Client: The target is D-xylose reductase [NAD(P)H], from leotiomyceta: MPNYTITDTLPLPSTSVQIPRLGFGVYRSPTNQCVTSCLKALEAGYRHIDTAQFYANEAEVGEAIRKSGIPRDQIFATTKILSPAGSPEATYDKLLASVEKVGGAGGYVDLFLIHSSGSGSAGRKQLWQALERLYEEGKARAIGVSNFGVKHIEELKPWAKVWPPHVNQIEVSRSHPRV

The starting minibinder is: MKEIEELPFEDIEIDEEDDDNFEFKFKKGPIKFSKSEKKLLKKGYKKLKDEVPNGKIILAKDN

Backbone model:
Amino acid sequence: MPNYTITDTLPLPSTSVQIPRLGFGVYRSPTNQCVTSCLKALEAGYRHIDTAQFYANEAEVGEAIRKSGIPRDQIFATTKILSPAGSPEATYDKLLASVEKVGGAGGYVDLFLIHSSGSGSAGRKQLWQALERLYEEGKARAIGVSNFGVKHIEELKPWAKVWPPHVNQIEVSRSHPRV
Amino acid sequence: MKEIEELPFEDIEIDEEDDDNFEFKFKKGPIKFSKSEKKLLKKGYKKLKDEVPNGKIILAKDN
Repeated sequence: MPNYTITDTLPLPSTSVQIPRLGFGVYRSPTNQCVTSCLKALEAGYRHIDTAQFYANEAEVGEAIRKSGIPRDQIFATTKILSPAGSPEATYDKLLASVEKVGGAGGYVDLFLIHSSGSGSAGRKQLWQALERLYEEGKARAIGVSNFGVKHIEELKPWAKVWPPHVNQIEVSRSHPRV
Repeated sequence: MKEIEELPFEDIEIDEEDDDNFEFKFKKGPIKFSKSEKKLLKKGYKKLKDEVPNGKIILAKDN
């Protein structure tokens, strides 16, 4: 039976991945305090840490994970990419850089998301296909999107190898209508 | 597809002083927390928010 602690998990459909139901996001962490904040969350029993390229603290999240002494496979780490880098290979290289910052050399992330739907249809395709490559290589154990509406999720279906996305993560405090 | 919600610490309201029945509300929307979600927030968010003032709760929905 699931316990009532913050280590309770749910399956991500179509994967072998379990996501801790409760996670800690490092957005707006004060400069120079991200490692400490993550360690406090891990000490409090969190096993799910959420960052992004845009937050500029992925390396600090990776450092906290290593310093925690908790086995890597017991920590769920999410990061995100906002925009393509101008070519499919450059975009893929941006993903690899994040994996190394968060998961270390030869490492992985548990979940990699497209941070928003704002890159246009060609950009969304380039981002998703780069994530699919990362997923197939085992460097992201699951892949998804963030702040996508139904239309943008359906846009991927005709060409995607992985569909639906494993996750859609929504920023509930934002009231930005989708157009 | 698993739905996940991000909730800034500042947008979660605690109805405290009810030792066995903590109530949590989201200040800016229609989100209501399930019984299991309230238990998770009691264990995780309440404990952490005073030590880490800037953060978000990441909450995976039980479909």

Consultant: Every structure and binding outcome here is computed, and none is measured in an experiment.

Client: What does E to Y at position 37 do? This glutamate in the binder's helix only grazes target R21.

Consultant: The prediction is essentially unchanged, so it is not kept. The tyrosine meets target Y4 and hydrogen-bonds to R21, but binder S36 loses its own bond to R21, perhaps an even trade.

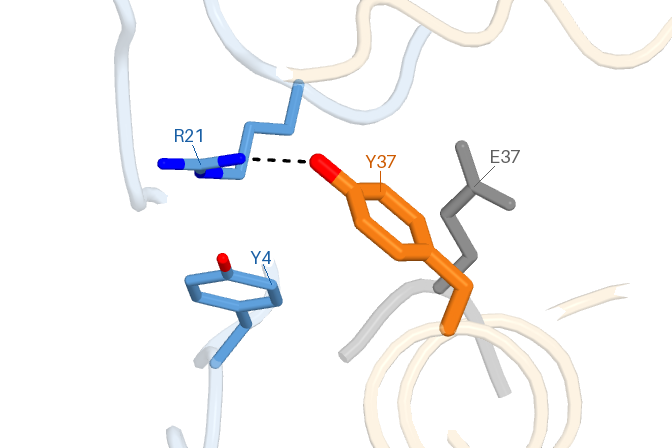
E to Y at position 37 near target Y4 and R21, with the old side chain gray, the new one orange and target residues blue. Each close-up shows one of several predicted models, with close polar atoms joined by dashes; the description keeps to bonds found in a majority of the models.

Client: How about E to F at position 10, E to D at 51 and I to A at 58? E10 forms a salt bridge with target R28, E51 brushes target K40, and I58 lies against target G23, G25, H48 and D50.

Consultant: Computed binding goes down, and the pose shifts. F10 touches target V172 instead, while A58 reaches only G23. Losing the salt bridge or the isoleucine's bulk could be responsible.

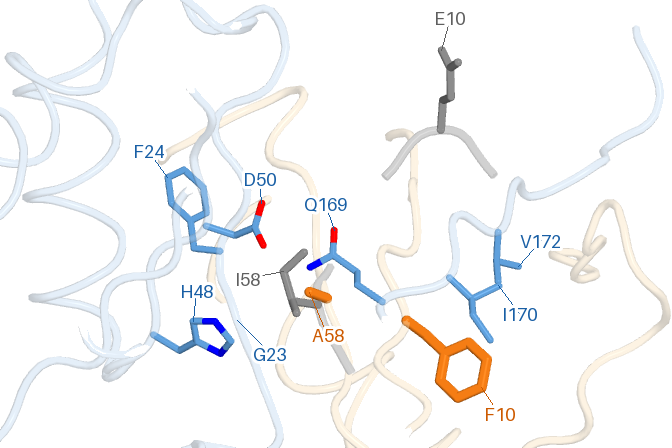
I to A at position 58 and E to F at 10, with target G23, H48, D50 and V172.

Client: And L to S at position 7, a strand leucine resting on target V172?

Consultant: It comes out behind in the prediction. Serine makes no lasting contact, and is probably too small and polar to cover the valine.

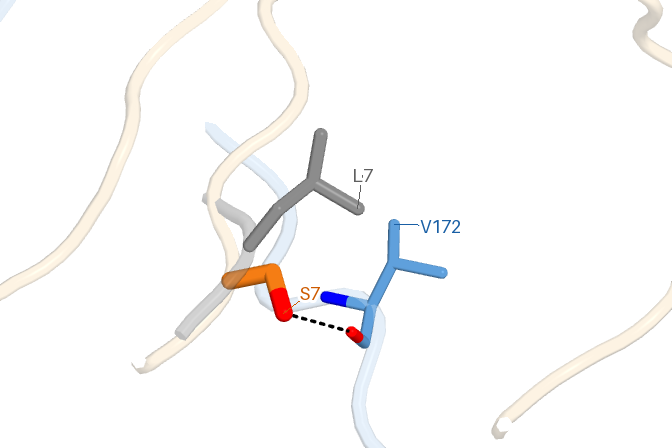
L to S at position 7, beside target V172.

Client: Take I to L at position 4, L to F at 40 and V to A at 52. On the target, I4 touches V167 and Q169, L40 touches R21, and V52 touches F24, S37 and K40.

Consultant: That variant is inferior by the score. Positions 4 and 40 gain neighbors, but A52 retains only F24. Thinner packing there may contribute, though the replacements cannot be separated.

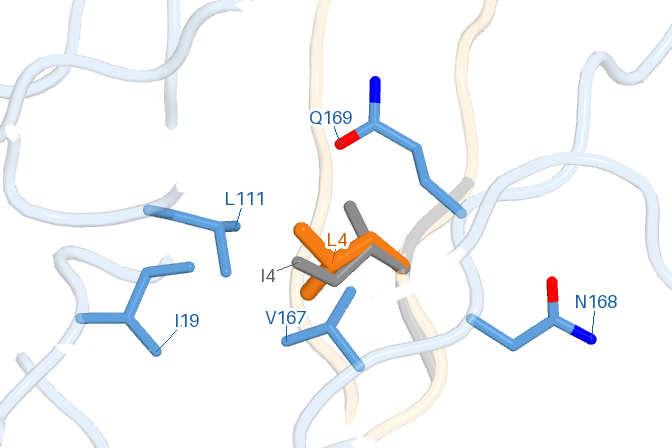
I to L at position 4, with target I19, V167 and Q169.

Client: What about G to A at position 29, a loop residue with no steady hold on the target?

Consultant: Computed binding goes up, making this the best design so far. Alanine has no steady contact either, so any benefit looks indirect, perhaps a stiffer loop. Elsewhere, binder P8 now meets target E171, and binder S36 switches from target R21 to P2.

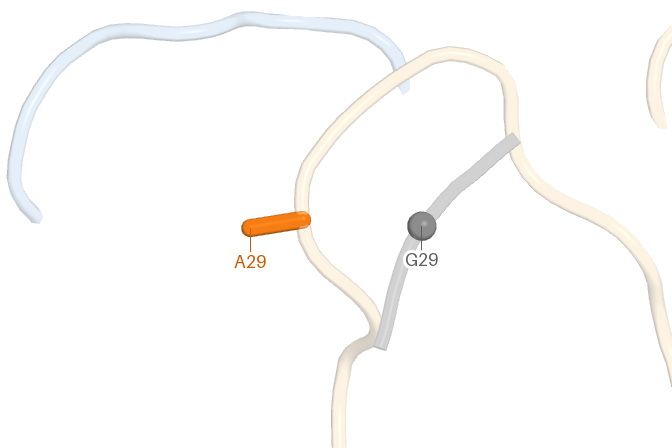
G to A at position 29, with no target residue close enough to draw.

Client: Suppose we make A to S at position 29, G to E at 55 and D to N at 62. A29 stays clear of the target, G55 skims its F24, G25 and Y27, and D62 bonds to its Y4 and R21.

Consultant: The variant falls far behind in the prediction. E55 hydrogen-bonds to target S29, but N62 loses both the hydrogen bond to Y4 and the salt bridge to R21. That loss may matter, as may replacing a flexible loop glycine.

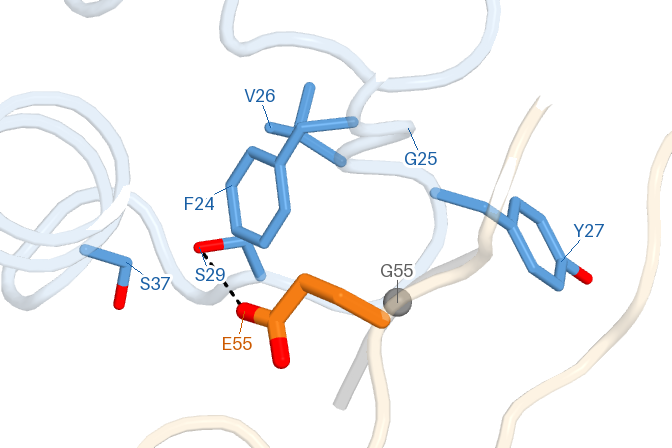
G to E at position 55, with target F24, G25 and S29.

Client: What of K to Q at position 56? The lysine pairs backbones with target G25, touches Y27 and forms a salt bridge with E171.

Consultant: Computed binding holds level, so lysine stays. Glutamine gives up the salt bridge but hydrogen-bonds to the backbone of target V26 and Y27, which plausibly compensates.

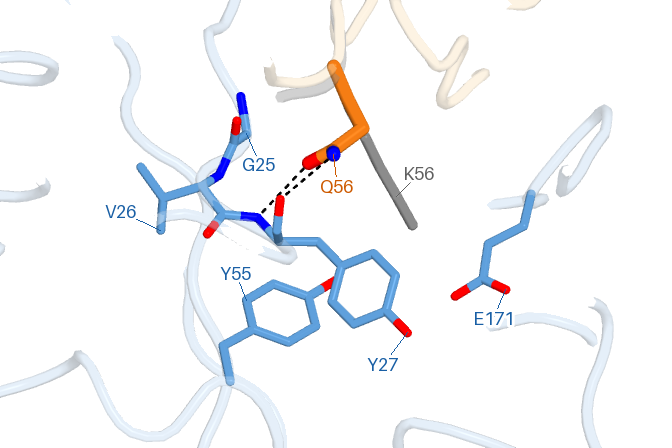
K to Q at position 56, with target G25, V26, Y27 and E171.

Client: Consider E to D at position 6, F to L at 26 and L to I at 40. E6 hydrogen-bonds to target Q169 and lies along I170 and E171, near acidic D50. F26 covers target V172, and L40 meets target Y4, R21 and L22.

Consultant: By the score, this is much inferior. Positions 26 and 40 keep their partners, while the shorter D6 loses the Q169 bond and remains near E171. Poorly offset charge repulsion is one possible cause.

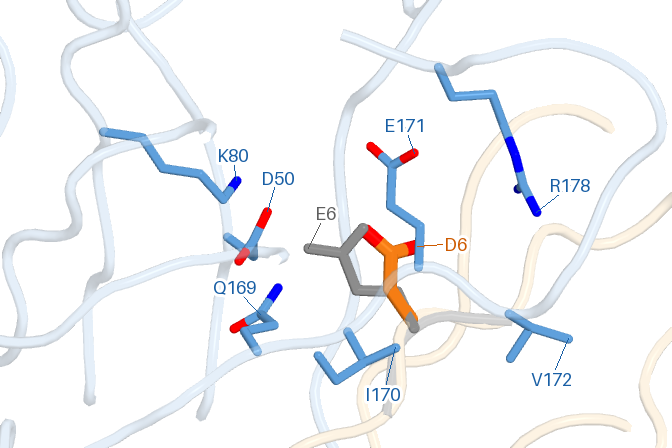
E to D at position 6, with target D50, Q169, I170 and E171.

Client: And E to H at position 6, K to M at 35 and K to T at 56? E6 and K56 each pair with the target's backbone, and K35 touches target M1.

Consultant: Computed binding drops sharply. The binder cannot be placed reliably, so there are no contacts to explain it. Altering both pairing strands at once may be too disruptive.

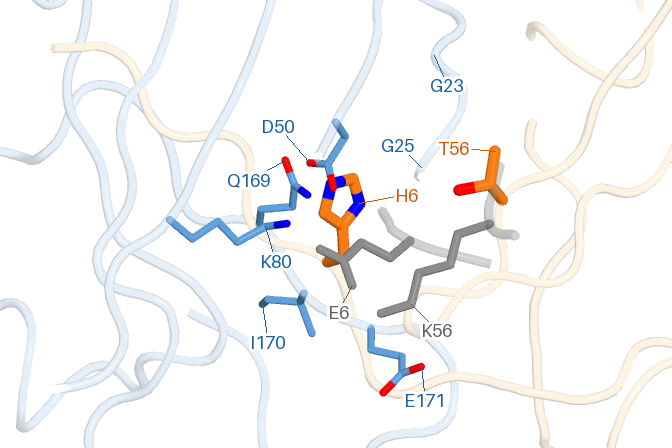
E to H at position 6 and K to T at 56, laid onto the earlier design's pose near target G25, D50 and E171.

Client: What about K to I at position 2, K to E at 43 and K to Q at 56? K2 lies against target L10 and L12, K43 hydrogen-bonds to target Y4's backbone, and K56 pairs with target G25 and E171.

Consultant: This comes out ahead in the prediction and becomes the best design so far. I2 keeps its backbone bonds to target H166 and N168 and adds P13, E43 loses steady contact, and Q56 again bonds to target V26 and Y27. Isoleucine plausibly suits the nonpolar patch, and Q56 alone made no difference, but the credit belongs to the combination.

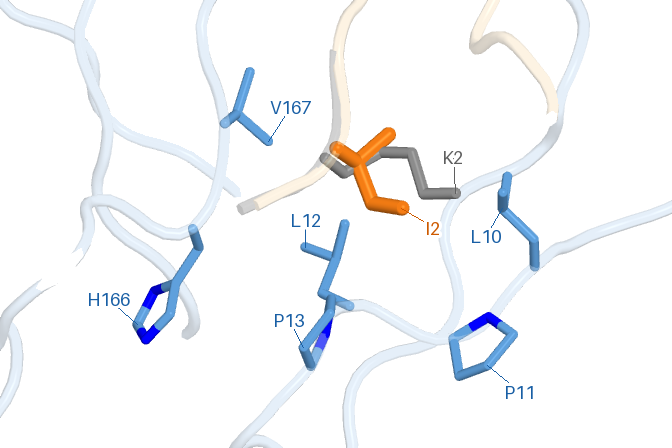
K to I at position 2, with target L10, L12 and P13.

Client: Does E to K at position 5 matter? The glutamate only brushes target I170 and V172.

Consultant: The prediction hardly moves, and it is not adopted. Lysine just grazes I170, so charge here probably matters little.

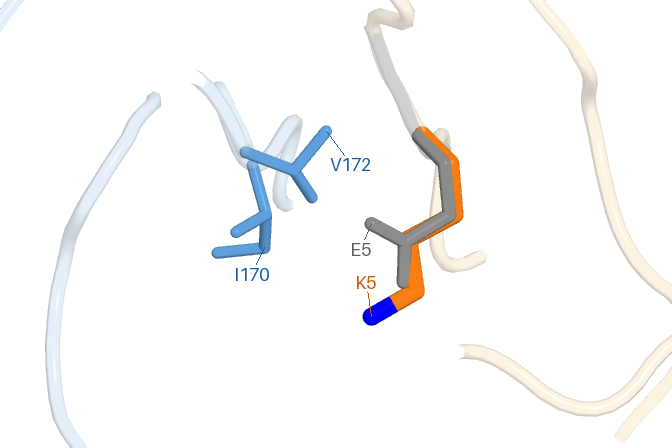
E to K at position 5, with target I170 and V172.

Client: And E to V at position 6? Here E6 bonds to target Q169 and R178, close to acidic D50 and E171.

Consultant: It is a tie by the score, so glutamate remains. Valine rests against Q169 and E171 and keeps the backbone bond to target I170. Relief from repulsion may offset the lost polar bonds.

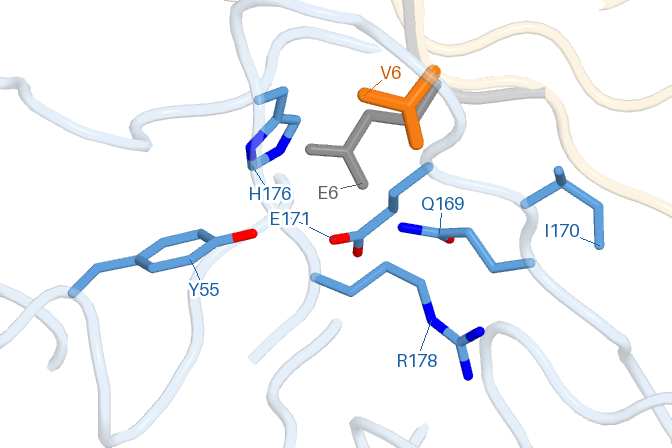
E to V at position 6, with target Q169, E171 and R178.

Client: How about Y to R at position 45, a helix residue that skims target Y46?

Consultant: Computed binding stays about the same, and the replacement is left out. Arginine is just as peripheral, which may explain the indifference.

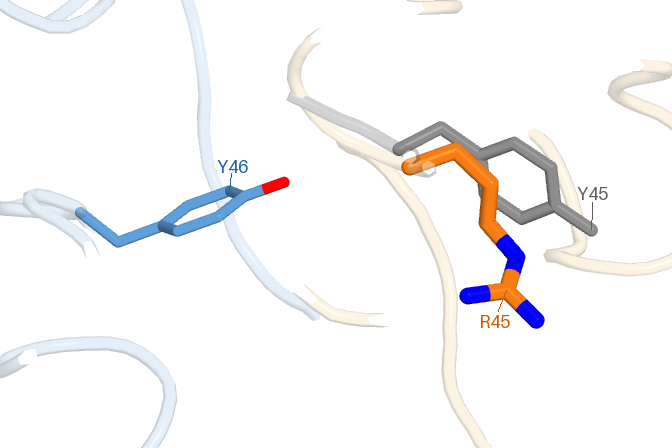
Y to R at position 45, beside target Y46.

Client: Take P to R at position 8, L to W at 48 and P to L at 53. On the target, P8 touches S173, L48 sits against F24, A41 and Y46, and P53 grazes Q33 and S37.

Consultant: The variant lands far behind in the prediction. R8 forms a salt bridge with target E171 but approaches positively charged R28 and R174, and W48 finds no new partners for its bulk. Repulsion, crowding or losing the rigid prolines could each contribute.

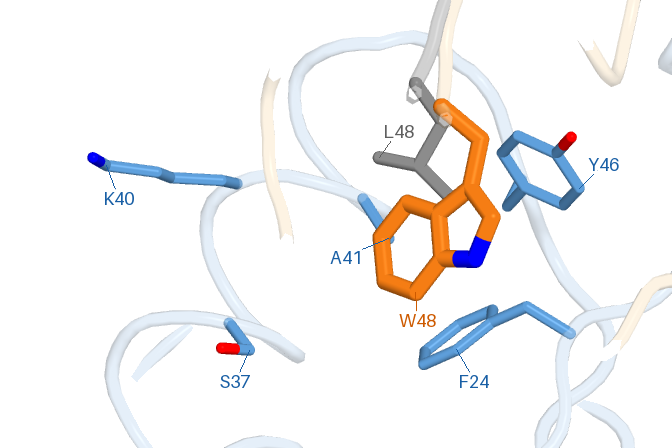
L to W at position 48, with target F24, A41 and Y46.

Client: What about E to N at position 3, I to F at 4 and D to I at 62? E3 brushes target N168, I4 meets target V167 and Q169, and D62 bonds to target Y4 and R21.

Consultant: Computed binding goes down. F4 reaches further, to target I19, H48, F76 and L111, while I62 trades its polar bonds for contact with target L10. The ring may crowd its site, or the acid may be missed.

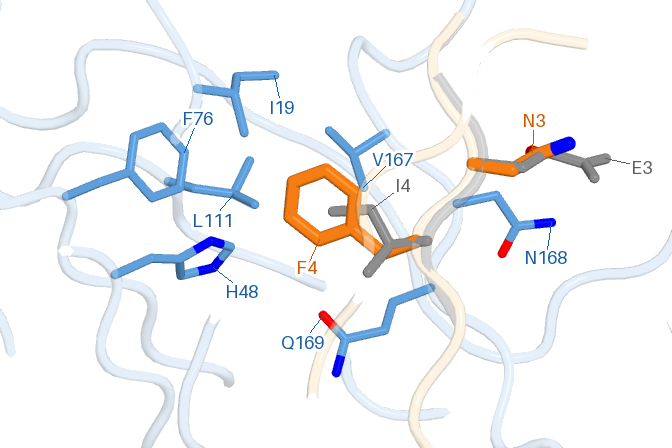
I to F at position 4 and E to N at 3, with target I19, F76, L111 and N168.

Client: And F to Q at position 26, Y to F at 45 and G to V at 55? F26 covers target V172, while the others merely graze the target, Y45 at Y46 and G55 at F24 and G25.

Consultant: By the score, it is inferior. Q26 loses steady contact, and the other two remain peripheral. Uncovering the valine or constraining the glycine loop might explain it.

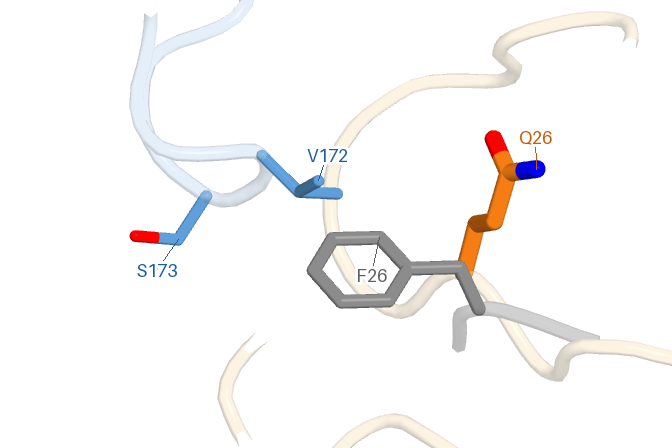
F to Q at position 26, with target V172 and S173.

Client: What does L to F at position 40 do alone? The leucine sits among target Y4, R21 and L22.

Consultant: It comes out behind in the prediction. The ring adds target T5, but binder K39 and D62 lose hydrogen bonds to target N3 and Y4. Its bulk probably disturbs the target's N-terminal loop, which could also account for the earlier variant containing F40.

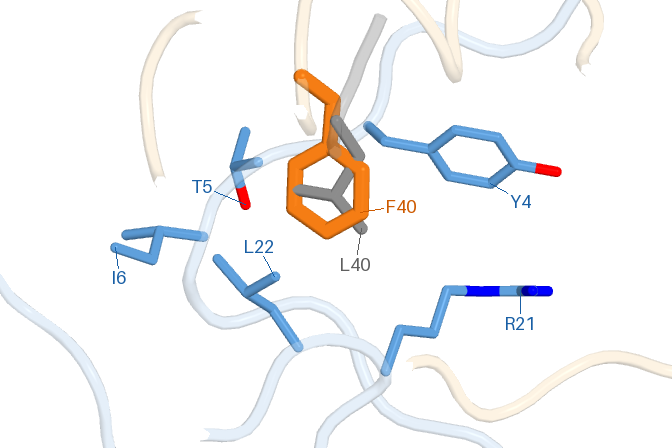
L to F at position 40, with target Y4, T5, R21 and L22.

Client: Which design is best overall, and what does this target want?

Consultant: The best carries G to A at position 29, K to I at 2, K to E at 43 and K to Q at 56: MIEIEELPFEDIEIDEEDDDNFEFKFKKAPIKFSKSEKKLLKEGYKKLKDEVPNGQIILAKDN

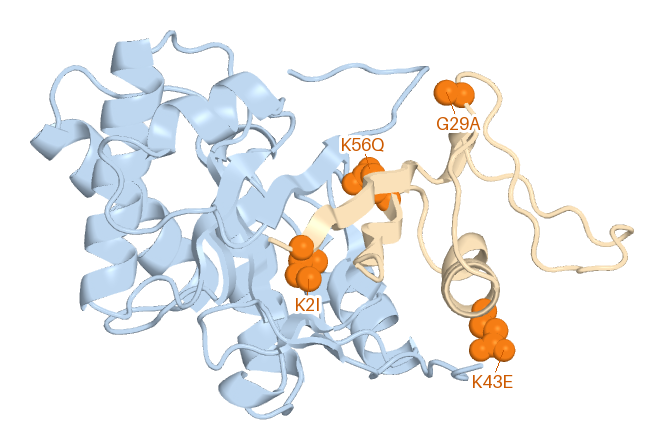
The final complex, with the target pale blue, the binder pale orange and side chains that differ from the start as orange spheres.

The predictions favor two binder strands pairing with the target's backbone: positions 2, 4 and 6 along target H166 to V172, and 56, 58 and 60 along target R21 to G25. Around them, they favor leucine at binder positions 7 and 40, and alanine in the loop at 29. With less certainty, since these changed only in groups, they favor aliphatic side chains at 2, 4, 48, 52 and 58, phenylalanine at 26, glycine at 55 and aspartate at 62.

Binder position 6 accepts glutamate or valine, 56 accepts lysine or glutamine, and 5, 37 and 45 tolerate the replacements tried. The predictions disfavor serine at 7, phenylalanine at 40, and combinations with larger rings at 4 or 48, or aspartate or histidine at 6. Extra contacts alone do not ensure better predicted binding.